The target is a DUF465 domain-containing protein from Microvirga.

Target sequence: MSNAPNDLLEDFPDKVDRIRQLKESNNRFGRLYDEYNELNRTIHRVETRVEPKPEEVEEELKRRRLQIKDEIMAMLDNESA

Starting nanobody, numbered sequentially along the chain: QVQLVETGGGLVQTGGSLRLSCKASGRTSRIGNMGWFRQAPGKERDFVAKINLVLDTTTYADSVKGRFTISRDNASNMVYLLMNNLKPEDTAVYYCAAVASLLSSLTRPSDYDYWGQGTQVTVSS

The predicted pose of the binder on its target:
Amino acid sequence: MSNAPNDLLEDFPDKVDRIRQLKESNNRFGRLYDEYNELNRTIHRVETRVEPKPEEVEEELKRRRLQIKDEIMAMLDNESA
Amino acid sequence: QVQLVETGGGLVQTGGSLRLSCKASGRTSRIGNMGWFRQAPGKERDFVAKINLVLDTTTYADSVKGRFTISRDNASNMVYLLMNNLKPEDTAVYYCAAVASLLSSLTRPSDYDYWGQGTQVTVSS
């Protein structure tokens, strides 16, 4: 049984309703939402060697995930799009 | 903040080959996907191909699969489109495009933030 990667809703359990609202109303947020979750799945496959990549690729993916997470947090704090 | 310059367009006969190049400059360290779109006269820009610059995965429009190959230079911000077995319906202005996003599903022009000026490809019968 492999560990499933976290999705965005699991990282922000106190903001689930706001996330769902923003995903429906803001195309940029929707793209960030989808990218965060896709990137988490990709990183999980890399970490578990299902889809092995060089260490520098794995580190770049994690850096990009952090950037996306920061952008999402800023939008959630601002409640705007 | 990112500039894209296409080269390599021209006139070629049906069945011929051509290689397009796209050089990215400026703040290129955050580019996630680069690709090619094309616009025939009187039509909208259509997706051709893209490459994820972190994962090296590629995506092609159905109309060019098996004929076109997108690639990149390891150490540069250069992306290439090798076009083989060209047909008159491939005639268009070809645009290089780039975006920071690493999403796999970026096939619409509205998904891309940076665009080159375009290079003409004309395929004669």

Every structure and binding effect described here comes from computation, not measurement.

## Candidate 1: S104D

S104, in the binder's CDR3, hydrogen-bonds to target E38 through backbone and side chain. After S104D, predicted binding deteriorates sharply, and the starting sequence remains the working design. The model cannot place this variant reliably. Aspartate probably fits poorly because it is larger than serine and offers the glutamate a like charge instead of a hydrogen-bond donor.

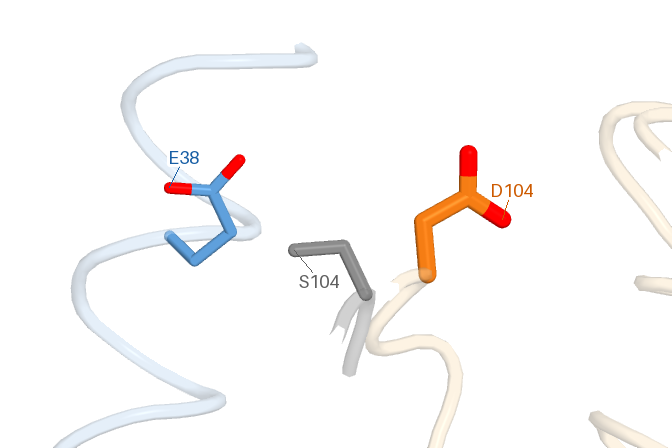
S104D beside target E38, with the old side chain in gray, the new one in orange and target residues in blue. Each close-up shows one of several predicted models, with close polar atoms joined by dashes; the discussion ignores those that don't recur across predictions.

## Candidate 2: S101N

Binder S101, also in CDR3, only grazes target E35. According to the structural model, S101N leaves binding essentially unaffected, so the serine stays. Asparagine rests more fully against E35, but that extra contact apparently adds little.

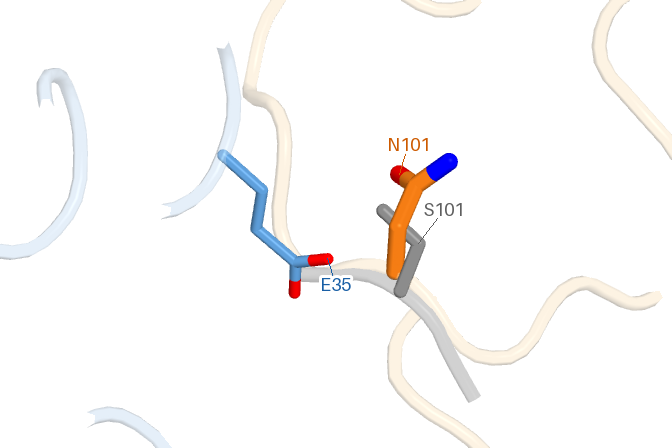
S101N with target E35.

## Candidate 3: S104T

This edit adds a methyl group to the serine that hydrogen-bonds to target E38. The S104T variant is predicted to bind worse and is dropped. Threonine keeps the hydrogen bonds and also packs against E38, so the contacts alone don't explain the loss. A branched side chain may be awkward here.

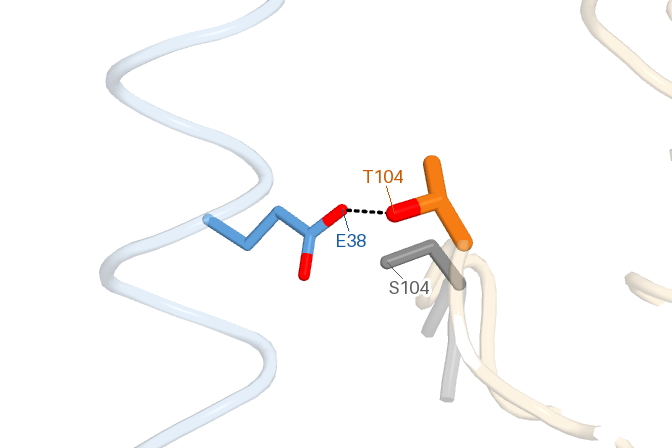
S104T with target E38.

## Candidate 4: A100D

In CDR3, binder A100 makes a backbone hydrogen bond with target R64. A100D brings a predicted affinity gain and enters the working design. The R64 bond disappears and D100 merely brushes target E35, while binder D111 picks up a backbone hydrogen bond with target R31. The benefit may be indirect, perhaps a change in how the loop sits.

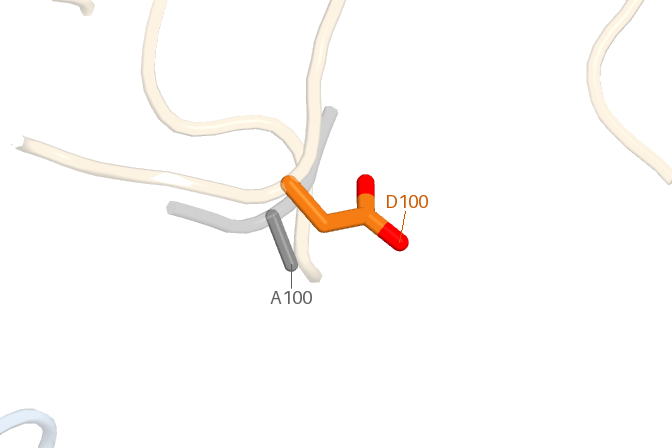
A100D, with no target residue near enough to be drawn.

## Candidate 5: I31N

Binder I31, in CDR1, has a backbone hydrogen bond with target R64. Introducing I31N decreases predicted affinity, so isoleucine stays.

N31 makes only glancing contact with target E60 and R64. Binder S29 loses its own backbone bond to R64, and binder R30 its salt bridge with target E71, although D100 gains a backbone bond to R64. Isoleucine's hydrophobic side chain may help hold CDR1 in position.

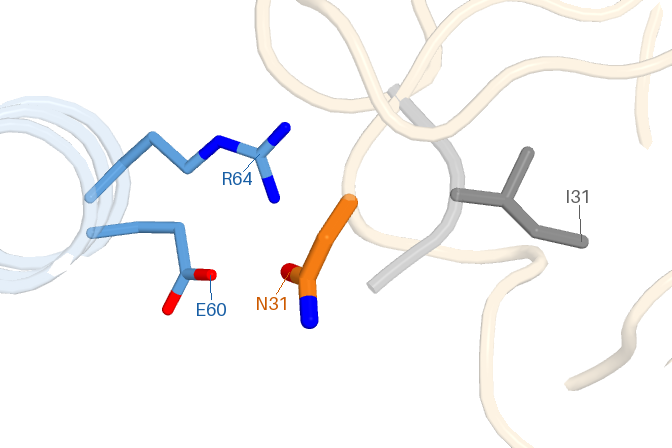
I31N near target E60 and R64, with the old binder overlaid on the new pose.

## Candidate 6: L102N

In CDR3, binder L102 lies against target E35 and R64 and has a backbone hydrogen bond with E35. Predicted binding deteriorates greatly after L102N, which is discarded. No dependable pose emerges. Glutamate and arginine have hydrocarbon stems beneath their charged tips, and leucine probably covers these better than polar asparagine can.

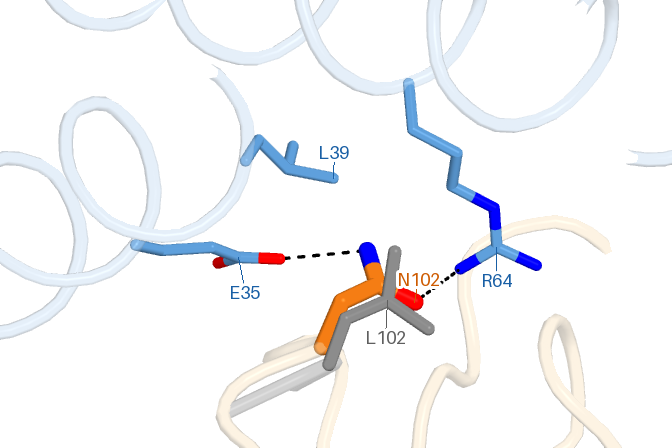
L102N among target E35, L39 and R64.

## Candidate 7: L103N

Next door, binder L103 nestles against target D34, E35 and E38. The model says L103N decreases binding, and the working design keeps leucine. Asparagine still contacts E35 and E38 but loses D34. Acidic as this patch is, it seems to favor leucine's broad nonpolar surface over an amide.

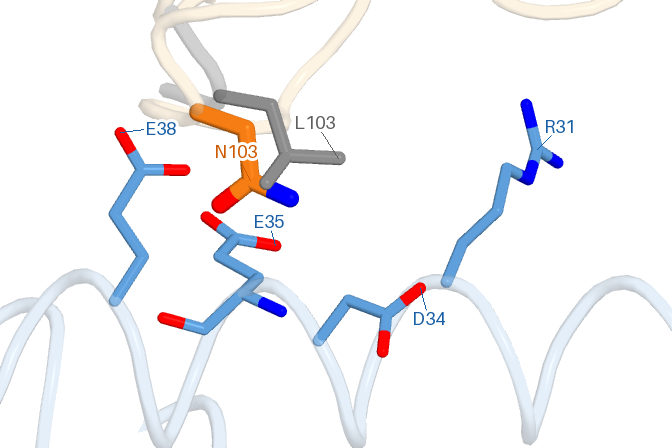
L103N with target R31, D34, E35 and E38.

## Candidate 8: L106W

Binder L106, further along CDR3, has no consistent contact with the target. The L106W variant is expected to bind far worse and is set aside. It yields no trustworthy pose, and no lost contact at this position explains why. Tryptophan's bulk might disturb the shape of the loop.

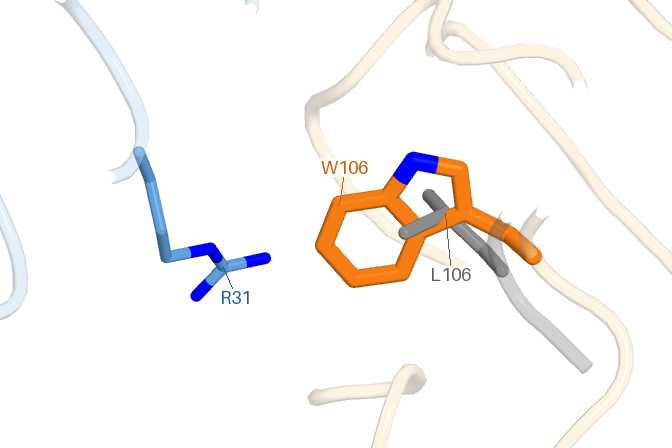
L106W with target R31.

## Candidate 9: R30F

Binder R30, in CDR1, forms a salt bridge with target E71. R30F gives a gain in predicted affinity and joins A100D in the working design.

F30 gives up the salt bridge and lies against target R64, a suitable partner for an aromatic ring. Binder S29 and I31 lose their backbone bonds to R64, but D100 gains one, along with salt bridges to target R28 and R31. The improvement likely reflects this wider rearrangement as well as the ring itself.

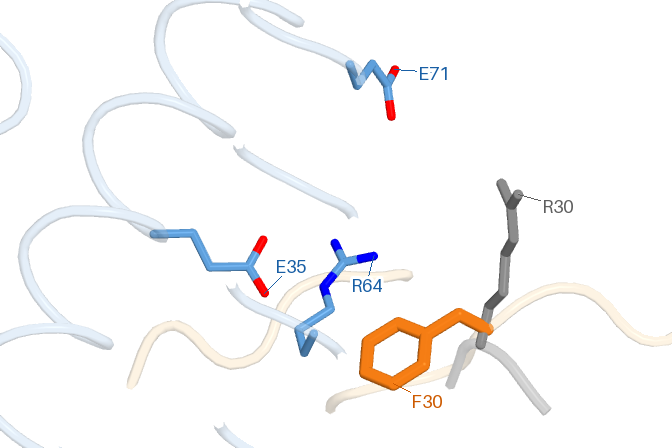
R30F with target E35, R64 and E71.

## Candidate 10: V54F

In CDR2, binder V54 sits against target E60 and L61. Introducing V54F greatly decreases predicted affinity, so valine stays. The model finds no convincing pose, which suggests that a phenyl ring is too large for the space against this helix.

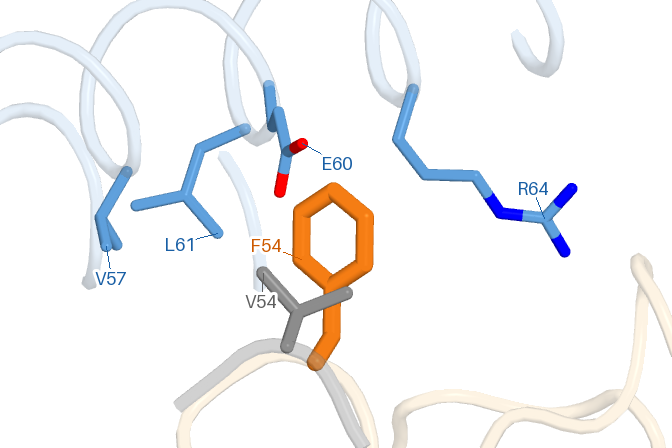
V54F among target V57, E60, L61 and R64.

## Candidate 11: L103V

This edit shortens the leucine touching target D34, E35 and E38 while keeping it hydrophobic. With L103V, computed binding deteriorates steeply, and the edit is dropped. Valine reaches only E35, and binder S101 loses its packing against target R31. Taken with L103N, this suggests that leucine's reach and shape matter, and that hydrophobicity alone is not enough.

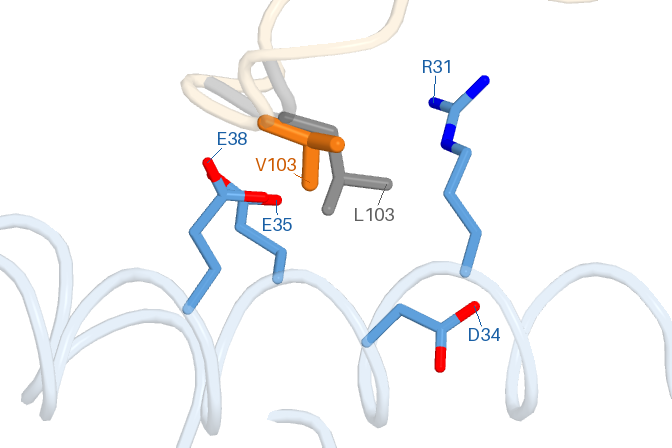
L103V with target R31, D34, E35 and E38.

## Candidate 12: D100G

Binder D100 now has salt bridges with target R28 and R31, plus a backbone bond with R64. According to the model, D100G decreases binding by a wide margin, so aspartate is retained.

Glycine keeps only the backbone bond. Packing also lapses between binder F30 and target R64, S101 and target R31, and L102 and target E35, although binder L55 gains a backbone bond with target K53. The carboxylate appears to anchor the surrounding interface.

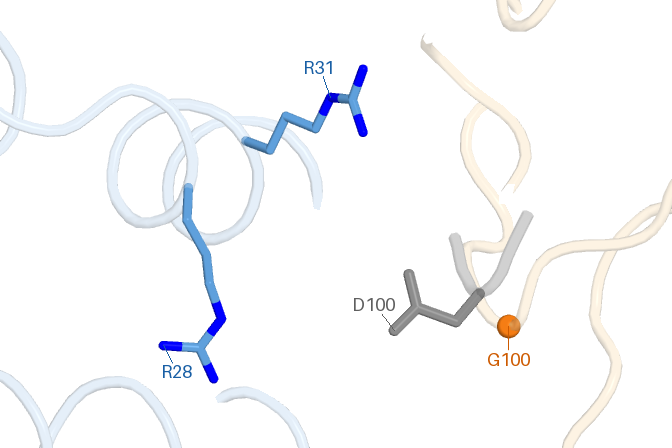
D100G with target R28 and R31.

## Candidate 13: S104K

Here a long, positive side chain replaces the serine hydrogen-bonded to target E38. The S104K variant is predicted to bind much worse and is not kept. No reliable pose is found. Since both aspartate and lysine fare badly, size and hydrogen-bond geometry probably matter more here than complementary charge.

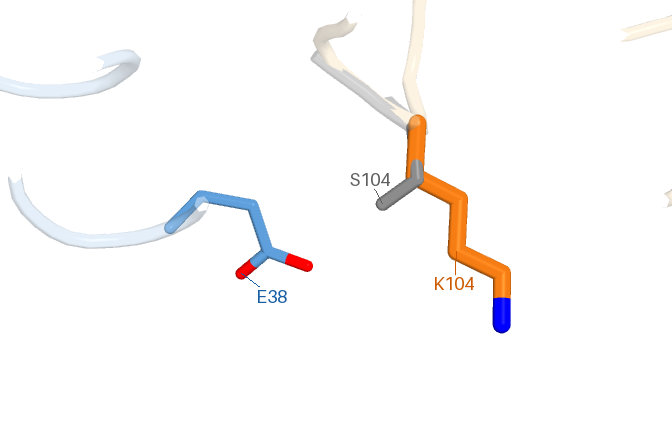
S104K with target E38.

## Candidate 14: S101I

In the current working design, binder S101 packs against target R31 and hydrogen-bonds to E35. S101I causes a large loss of predicted affinity, and serine stays.

The pose shifts, leaving isoleucine only lightly touching R31 and E35. Binder F30 and I31 gain backbone bonds with target R64, and L103 meets target L39, but F30, L55 and L102 lose their packing against target R64, T42 and E35, respectively. Asparagine was tolerated in the starting design, so this position may need a modest polar side chain.

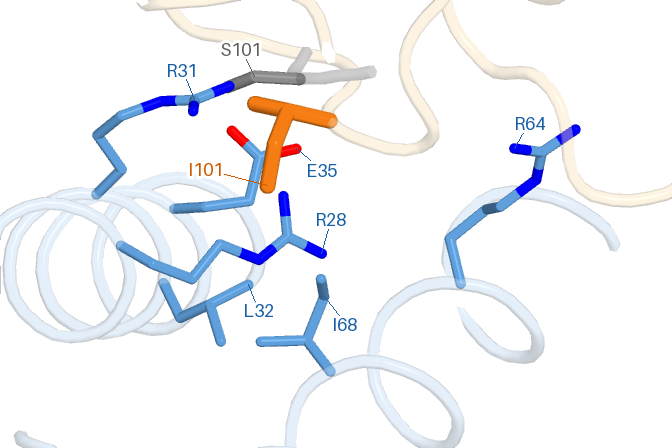
S101I among target R28, R31, L32, E35, R64 and I68.

## Candidate 15: F30W

This edit enlarges the binder ring resting on target R64. Introducing F30W decreases modelled affinity substantially, so phenylalanine remains.

Tryptophan settles against target Q67 instead. Binder I31 regains its backbone bond with R64, but D100 loses its salt bridges and L102 its packing on target E35. The larger ring seems incompatible with the arrangement that phenylalanine supports.

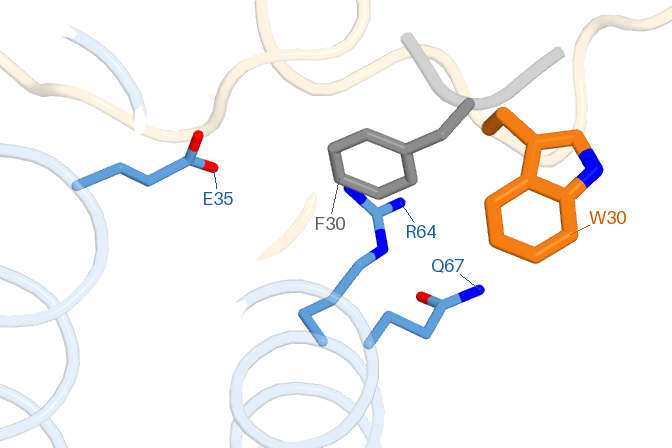
F30W with target E35, R64 and Q67.

## Candidate 16: S104V

Valine replaces the binder serine whose backbone and hydroxyl bond to target E38. After S104V, predicted binding deteriorates severely, and the working design is unchanged.

Valine keeps the backbone bond and packs against E38, but has no hydroxyl to offer. D100 loses its salt bridges and S101 its packing on target R31, while L55 gains a backbone bond with target K53. Alongside S104T, this suggests that branching is costly and losing the hydroxyl costlier still.

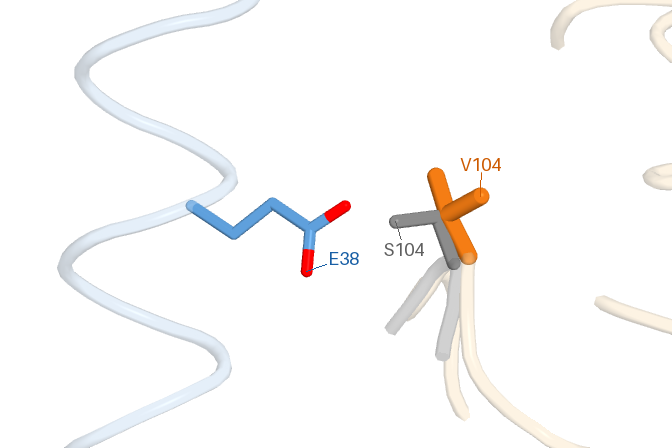
S104V with target E38.

## The final design

The best design is candidate 9, carrying R30F+A100D. It is predicted to bind far better than the starting nanobody, with moderate confidence in the modelled interface.

Final sequence: QVQLVETGGGLVQTGGSLRLSCKASGRTSFIGNMGWFRQAPGKERDFVAKINLVLDTTTYADSVKGRFTISRDNASNMVYLLMNNLKPEDTAVYYCAAVDSLLSSLTRPSDYDYWGQGTQVTVSS

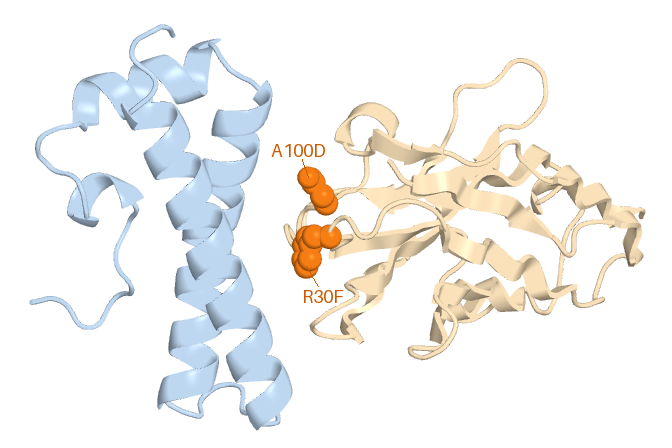
The final complex, with the target in pale blue, the binder in pale orange and the side chains changed from the start as orange spheres.

## What this target wants

The predictions favor a binder whose CDR3 matches a charged, helical surface. Aspartate at position 100 pairs with target R28 and R31, and the unedited binder D113 also bridges to R31. Position 101 suits a modest polar residue near target E35. Leucines at 102 and 103 cover target D34, E35, E38 and R64, while position 104 prefers serine's small, unbranched hydroxyl at E38.

In CDR1, the predictions favor phenylalanine at 30, against target R64, and isoleucine over asparagine at 31. In CDR2, compact V54 fits against target E60 and L61, beside the unedited L55 on target T42 and L61.

The changes they disfavor are larger aromatics at 30, 54 or 106, removal of the acid at 100, isoleucine at 101, shorter or polar replacements for the interface leucines tested, and charge or branching at 104.